The binder, an antibody Fv, covered a surface of a bacterial DUF4242 domain-containing protein made up of two helices and the neighboring loops and strand residues. Nonpolar side chains lay among charged ones across this site. All structures and outcomes described here were computed, and none was measured in the laboratory.

Target sequence: MPKYIIEREIPGAGSLSQQDLQAISQKSCSILNSMGPRIQWLESYVTDDKVYCVYIAPDEATIRAHAEQGDFPANCVSQVRSVIDPTTAE

Starting design: VH: QVQLQQSGPRLVRPSQTLSLTCAISGDSVSKKFIFWSWIRQSPSRGLEWLGRTIWESSWRNKYAVSVESRITVNPDTSRNQFTLQLNSVTPEDTALYYCARSERYKFRDGYFDYWGQGTLVTVSS VL: QSALTQPASVSGSPGQSITISCTGTSSDIEYLLGFHWYQQHPDKAPKVLLYENSKRPSGVSSRFSGSKSGNTASLTISGLQAEDQADYHCQSYDLTRPVVFGGGTKLTVL

The two are predicted to dock like this:
Amino acid sequence: MPKYIIEREIPGAGSLSQQDLQAISQKSCSILNSMGPRIQWLESYVTDDKVYCVYIAPDEATIRAHAEQGDFPANCVSQVRSVIDPTTAE
Amino acid sequence: QVQLQQSGPRLVRPSQTLSLTCAISGDSVSKKFIFWSWIRQSPSRGLEWLGRTIWESSWRNKYAVSVESRITVNPDTSRNQFTLQLNSVTPEDTALYYCARSERYKFRDGYFDYWGQGTLVTVSS
Amino acid sequence: QSALTQPASVSGSPGQSITISCTGTSSDIEYLLGFHWYQQHPDKAPKVLLYENSKRPSGVSSRFSGSKSGNTASLTISGLQAEDQADYHCQSYDLTRPVVFGGGTKLTVL
Repeated sequence: MPKYIIEREIPGAGSLSQQDLQAISQKSCSILNSMGPRIQWLESYVTDDKVYCVYIAPDEATIRAHAEQGDFPANCVSQVRSVIDPTTAE
Repeated sequence: QVQLQQSGPRLVRPSQTLSLTCAISGDSVSKKFIFWSWIRQSPSRGLEWLGRTIWESSWRNKYAVSVESRITVNPDTSRNQFTLQLNSVTPEDTALYYCARSERYKFRDGYFDYWGQGTLVTVSS
Repeated sequence: QSALTQPASVSGSPGQSITISCTGTSSDIEYLLGFHWYQQHPDKAPKVLLYENSKRPSGVSSRFSGSKSGNTASLTISGLQAEDQADYHCQSYDLTRPVVFGGGTKLTVL
């Protein structure tokens, strides 16, 4: 199943409290539970004004349906073609 | 300085479509992180948010559940304005209609910092 | 139910302090982030008075203060003045609903 990276422009994201992050995560998980097992949230990276989310999903439309239900920005959705790390150099 | 100027008819017959326009000066309708909303006010219900549009790499709309089957909010970048269309109106839609601006900040809607002058719309036969 | 409850009216005399409450439902508490307050004089659009529970925009008197406890916000006006006679609206903001307003409170200065 394909992996996607979603860029979300969220001004002030880097100053969200742990309580805020928990509440946002609970909202995302609630939506994901209603959408079923074909969509998986792996992790998100919260930076100063942008959030990068990593998902497993069948297509981009599923990624955008989650964003619409949660009222989350989905400024760019990119399908992952390959993953590399230092072991790739071996 | 941001200013919002409303226009549109003040009398609409039942079952027709209510259409209002909000012209923006001092800002752009496609400015990032800005919600453009329609809000109405009546003595019986107070202030009621109806819906909004925002530019986030595409136009994204959100509507109040109470009107979502009848409402459309349309941005117009060439005229720097946004419109409300509310279909199949009834006398219950009689209200003072406002357009308003707010910022998206930290996954949330900010307060409405600029409002139009208001348009009293009567729905009556 | 996700409506915000405000008293329909409150009154006070010049120089007194008054408090206006705004209460959400118990079902809102898990995702509720806070409240904004608006003042509306007759025939005028609302204007923001307080945002994020207690922050004042430039130009708003320090006589206006706010707080939040759970799903209840409070607006306090100290040193009540005639020009404070207006309608006051609360707005909740949370992660699940875009915008919800209270029913409004008419403040009369006697």

Numbering is sequential along each chain. Binder residues are marked heavy or light, and all others belong to the target.

## Variant 1: heavy E56F

In the starting design, heavy Glu56 of CDR-H2 rested against Pro73. Its replacement by phenylalanine was predicted to be strongly deleterious. No reliable binding pose emerged, so contacts could not explain the loss, though a bulky nonpolar ring may suit this position poorly.

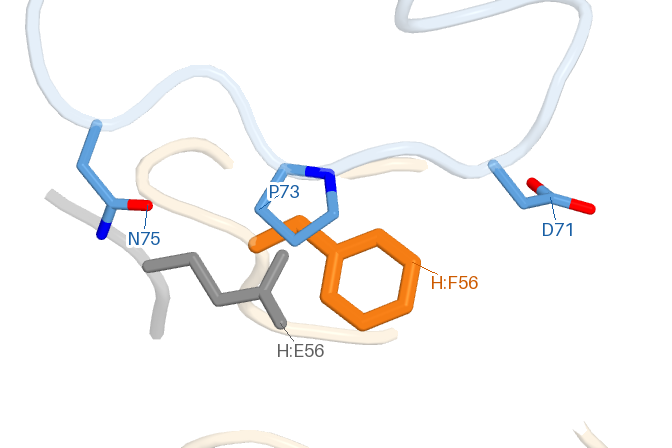
Heavy E56F is shown near Asp71, Pro73 and Asn75, with the old side chain gray, the new one orange and target residues blue. Throughout, dashed lines are the polar contacts of just the one model drawn; a bond that most other predictions lack is treated as absent in the text.

## Variant 2: light Y31T

Light Tyr31 of CDR-L1 only grazed Ala23, Gln26 and Lys27. Threonine was predicted to be neutral. It made no lasting target contact, suggesting that the ring had contributed little.

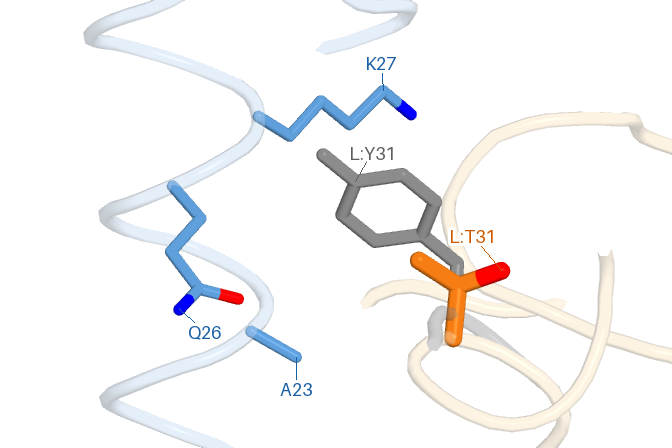
Light Y31T is shown with Ala23, Gln26 and Lys27.

## Variant 3: heavy Y105V/K106G

In CDR-H3, heavy Tyr105 lay against Pro11 and Gly12. Heavy Lys106 contacted Gly12 and Leu16, hydrogen-bonded to Ser15 and shared a backbone hydrogen bond with Pro11. Shrinking both left predicted affinity about unchanged.

Valine lost steady contact, and glycine merely brushed Ile10 and Pro11. Heavy Arg104 lost its salt bridge to Asp71, but new hydrogen bonds from CDR-H2 to Asp71 and Asn75 may have compensated.

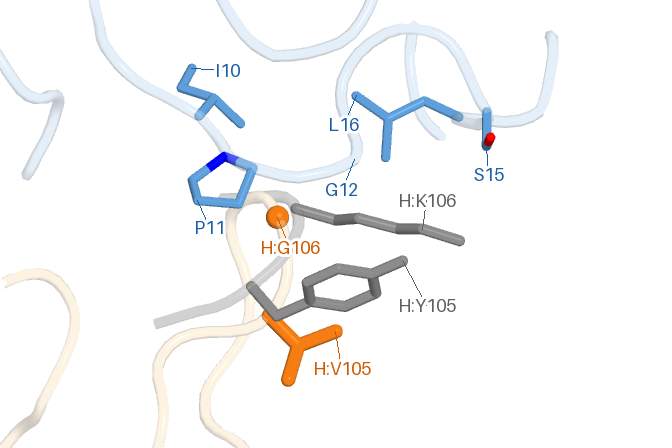
Heavy Y105V/K106G is shown with Ile10, Pro11, Gly12, Ser15 and Leu16.

## Variant 4: heavy R52Y/K106M

Heavy Arg52 formed a salt bridge with Asp71, while heavy Lys106 lay along the Pro11 loop. The double mutant was predicted to bind more weakly. Tyrosine offered Asp71 only a hydrogen bond, and methionine retained the packing and backbone bond but not the hydrogen bond to Ser15. The lost charge pair was a plausible cause, although the mutations were not separated.

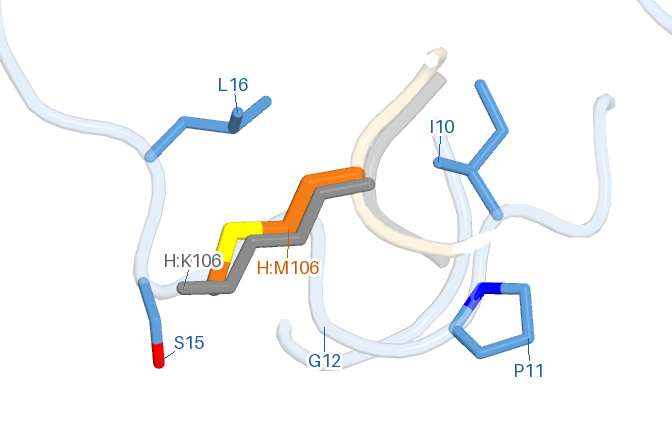
Heavy K106M is shown with Pro11, Gly12, Ser15 and Leu16.

## Variant 5: heavy K32D/light Y31D

Aspartate replaced both heavy Lys32, the salt-bridge partner of Glu9, and light Tyr31, which skimmed the Ala23 helix. The combination was computed to be unfavorable. Heavy Asp32 placed a negative charge beside Glu9. That repulsion may have outweighed new contacts, including light Asp31 against Gln19 and a salt bridge from heavy Arg108 to Asp20.

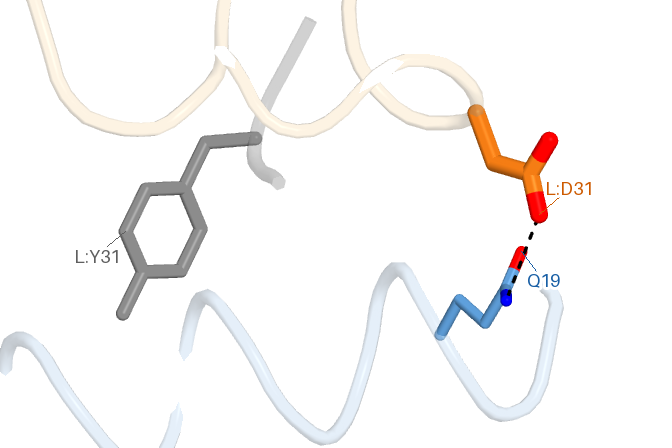
Light Y31D is shown near Gln19, with the old binder overlaid on the new pose.

## Variant 6: light L95I/T96W

In CDR-L3, light Leu95 contacted Ala23 and Ile24 and hydrogen-bonded through its backbone to Lys27, which light Thr96 scarcely reached. The mutations gave a predicted gain in affinity, and this variant replaced the starting design as the current lead.

Isoleucine kept the leucine's contacts and added Asp20, while tryptophan covered Gln26, Lys27 and Ser30. Heavy Arg108 also paired with Asp20, and CDR-L1 gained contacts with Gln19 and Ala23. Broader coverage of the helix probably helped, but neither mutation could be credited alone.

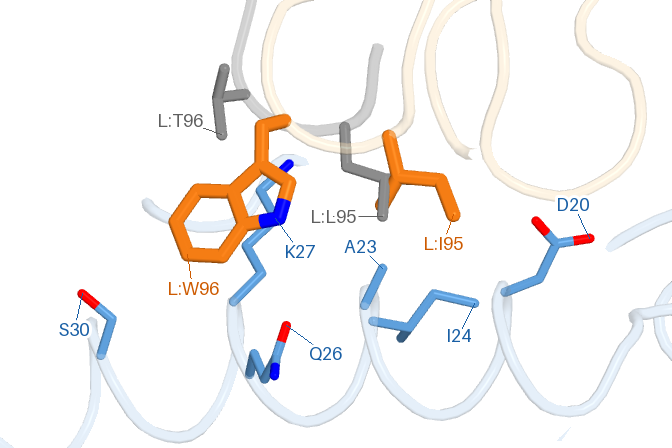
Light L95I/T96W is shown with Asp20, Ala23, Ile24, Gln26, Lys27 and Ser30.

## Variant 7: heavy E56L/S57T

Heavy Glu56 touched Pro73, and heavy Ser57 lay against Asn75 and hydrogen-bonded to it. With both replaced, predicted affinity was much lower than that of the current lead.

Leucine met Asp71 instead, and threonine spanned Pro73 to Asn75, bonding to the Ala74 backbone. Heavy Lys62 paired with Asp71 but approached the like-charged Lys27, and CDR-L1 lost contacts. The pair appeared to shift the binder into a poorer fit.

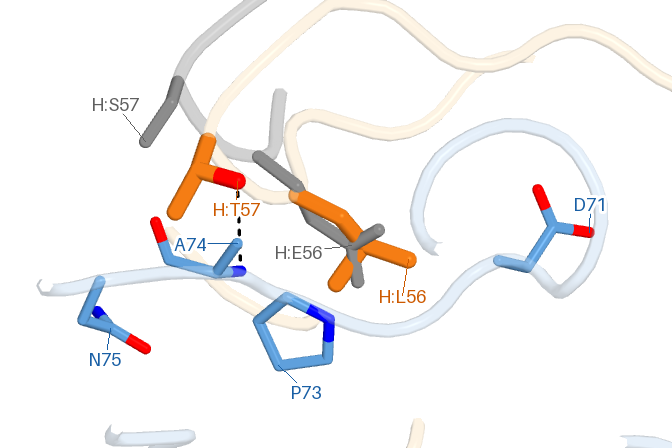
Heavy E56L/S57T is shown with Asp71, Pro73, Ala74 and Asn75, with the old binder overlaid on the new pose.

## Variant 8: light L33S

Light Leu33 had no persistent contact with the target. Serine was predicted to be beneficial and was carried forward. It made no steady contact either, so the effect was probably indirect. Among other shifts, light Leu32 moved from Ala23 to Ile24, light Ile95 settled against Lys27, and heavy Ser58 hydrogen-bonded to Arg64.

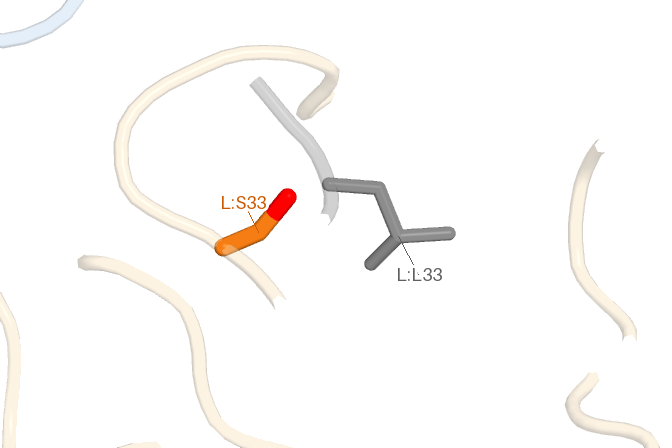
Light L33S is shown, with no target residue close enough to draw.

## Variant 9: heavy E103Q/light G34D

Neither heavy Glu103 nor light Gly34 consistently touched the target. This variant was predicted to bind more tightly and became the current lead.

The new residues also stayed out of contact. Heavy Arg60 switched its salt bridge from Asp71 to Glu68 and bonded to the Ala67 backbone, heavy Arg104 reached Pro11, and heavy Ser58 released Arg64. Relocating a negative charge may have adjusted the loops, but no direct contact explained the gain.

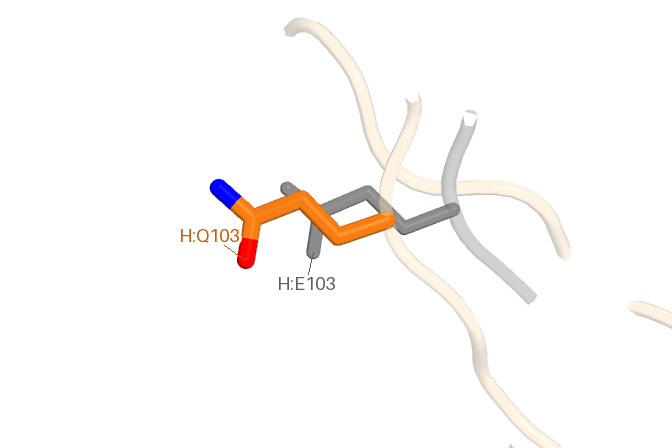
Heavy E103Q is shown, with no target residue within drawing range.

## Variant 10: heavy E56M

Heavy Glu56 still rested on Pro73. Methionine produced a large predicted loss, and the binder could not be placed reliably. Together with the phenylalanine and leucine variants, this suggested a need for polarity or negative charge here, although the glutamate formed no salt bridge with the target.

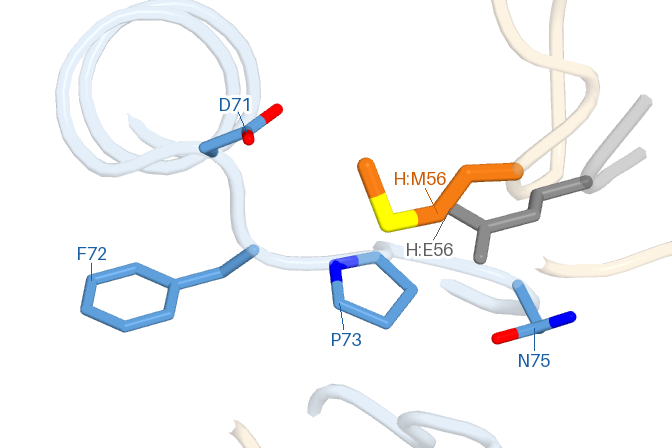
Heavy E56M is shown with Asp71, Phe72, Pro73 and Asn75.

## Variant 11: light Y31N

In the current lead, light Tyr31 leaned on Ala23. Asparagine was computed to make little difference and was not retained. It only brushed Gln19, while light Leu32 took up contact with Ala23, possibly standing in for the ring.

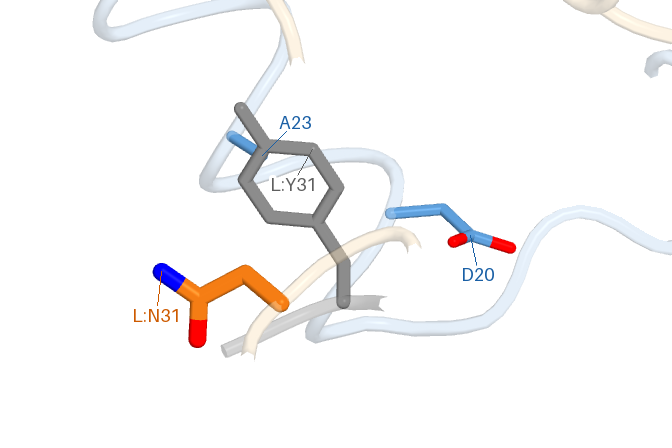
Light Y31N is shown with Asp20 and Ala23.

## Variant 12: heavy R60S/light S33N

Heavy Arg60 paired with Glu68 and hydrogen-bonded to the backbones of Ala67 and Phe72, whereas light Ser33 had only marginal contact with Asp20. Mutating both was predicted to be deleterious. Heavy Ser60 just reached Asp71, and light Asn33 made no stable contact. Loss of the arginine's polar network was the likelier cause, though it was not isolated.

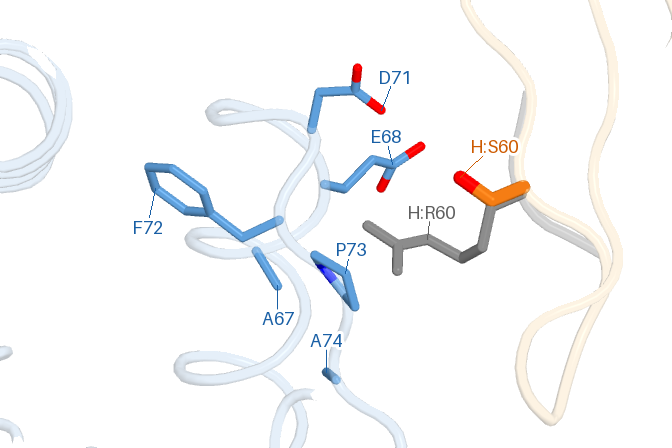
Heavy R60S is shown with Ala67, Glu68, Asp71 and Phe72.

## Variant 13: light S33H

Light Ser33 sat at the fringe of the interface, by Asp20. Predicted affinity was about the same with histidine, so serine remained. Histidine touched Asp20 just as lightly, suggesting room for a larger polar side chain but little to gain from one.

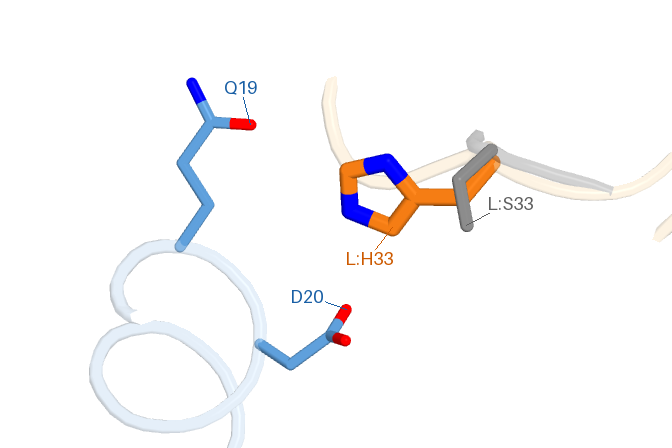
Light S33H is shown with Gln19 and Asp20.

## Variant 14: heavy K106I

Heavy Lys106 ran along Gly12, Ser15 and Leu16 and bonded to the Pro11 and Ser15 backbones. Isoleucine was computed to be highly unfavorable. It kept the Pro11 bond and contacted Ile10 and Leu16, but left Gly12 and Ser15. Because glycine had been tolerated in variant 3, on a different background, a poor fit of the β-branched side chain seemed likelier than lost contacts alone.

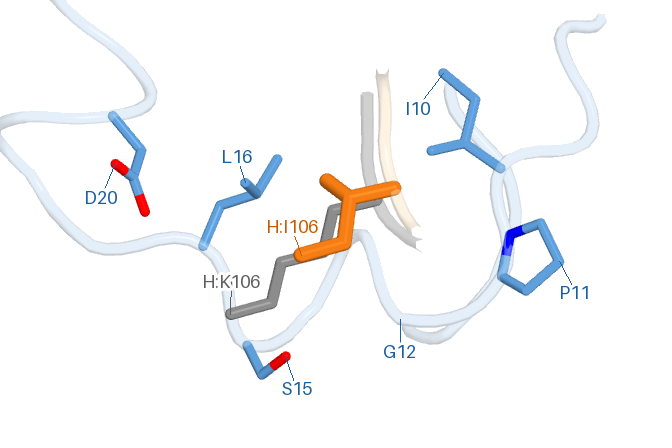
Heavy K106I is shown with Ile10, Pro11, Gly12, Ser15 and Leu16.

## Variant 15: heavy R52I/F107W

Heavy Arg52 paired with Asp71, and heavy Phe107 nestled among Ile10, Leu16, Ile24 and Phe72. The variant was predicted to bind far more weakly. Isoleucine lost the salt bridge, tryptophan retained only Leu16 and Ile24, and CDR-H2 lost contacts with Pro73 and Asn75. The missing charge, an oversized ring or both could have been responsible.

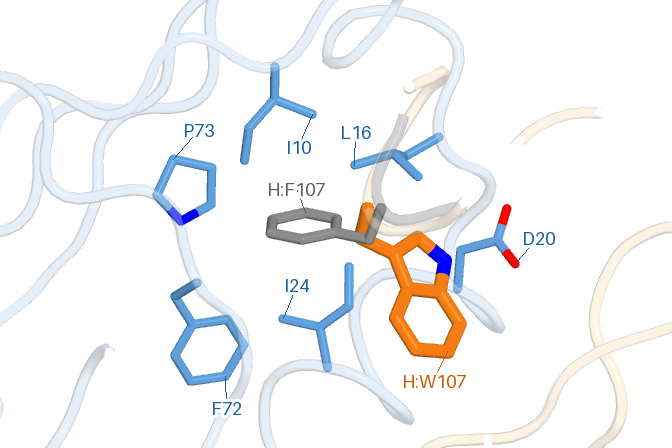
Heavy F107W is shown with Ile10, Leu16, Ile24 and Phe72.

## The final design and the target's preferences

Variant 9 was the best overall, combining heavy E103Q with light L33S/G34D/L95I/T96W. Its predicted affinity was much higher than that of the starting design, and its interface was modelled with confidence.

Final design: VH: QVQLQQSGPRLVRPSQTLSLTCAISGDSVSKKFIFWSWIRQSPSRGLEWLGRTIWESSWRNKYAVSVESRITVNPDTSRNQFTLQLNSVTPEDTALYYCARSQRYKFRDGYFDYWGQGTLVTVSS VL: QSALTQPASVSGSPGQSITISCTGTSSDIEYLSDFHWYQQHPDKAPKVLLYENSKRPSGVSSRFSGSKSGNTASLTISGLQAEDQADYHCQSYDIWRPVVFGGGTKLTVL

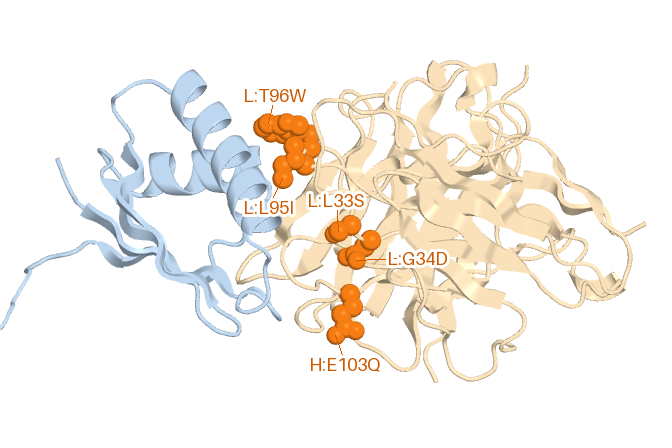
The final complex is shown with the target pale blue, the binder pale orange and the mutated side chains as orange spheres.

The predictions favored a nonpolar center flanked by positive charges. Heavy Phe107 occupied the patch around Leu16 and Ile24, while heavy Lys32, Arg52, Arg60 and Arg108 paired with Glu9, Asp71, Glu68 and Asp20, respectively. Variants replacing the phenylalanine or any of the first three basic residues lost predicted affinity, though each carried a second mutation.

Along the Lys27 helix, the predictions preferred aliphatic light Ile95 together with aromatic light Trp96. Away from direct contact, they favored a polar residue at light position 33 and the heavy Gln103/light Asp34 pair, while light position 31 tolerated smaller, uncharged polar residues. They argued most clearly for keeping heavy Glu56 and Lys106, avoiding hydrophobic replacements at the former and β-branched isoleucine at the latter.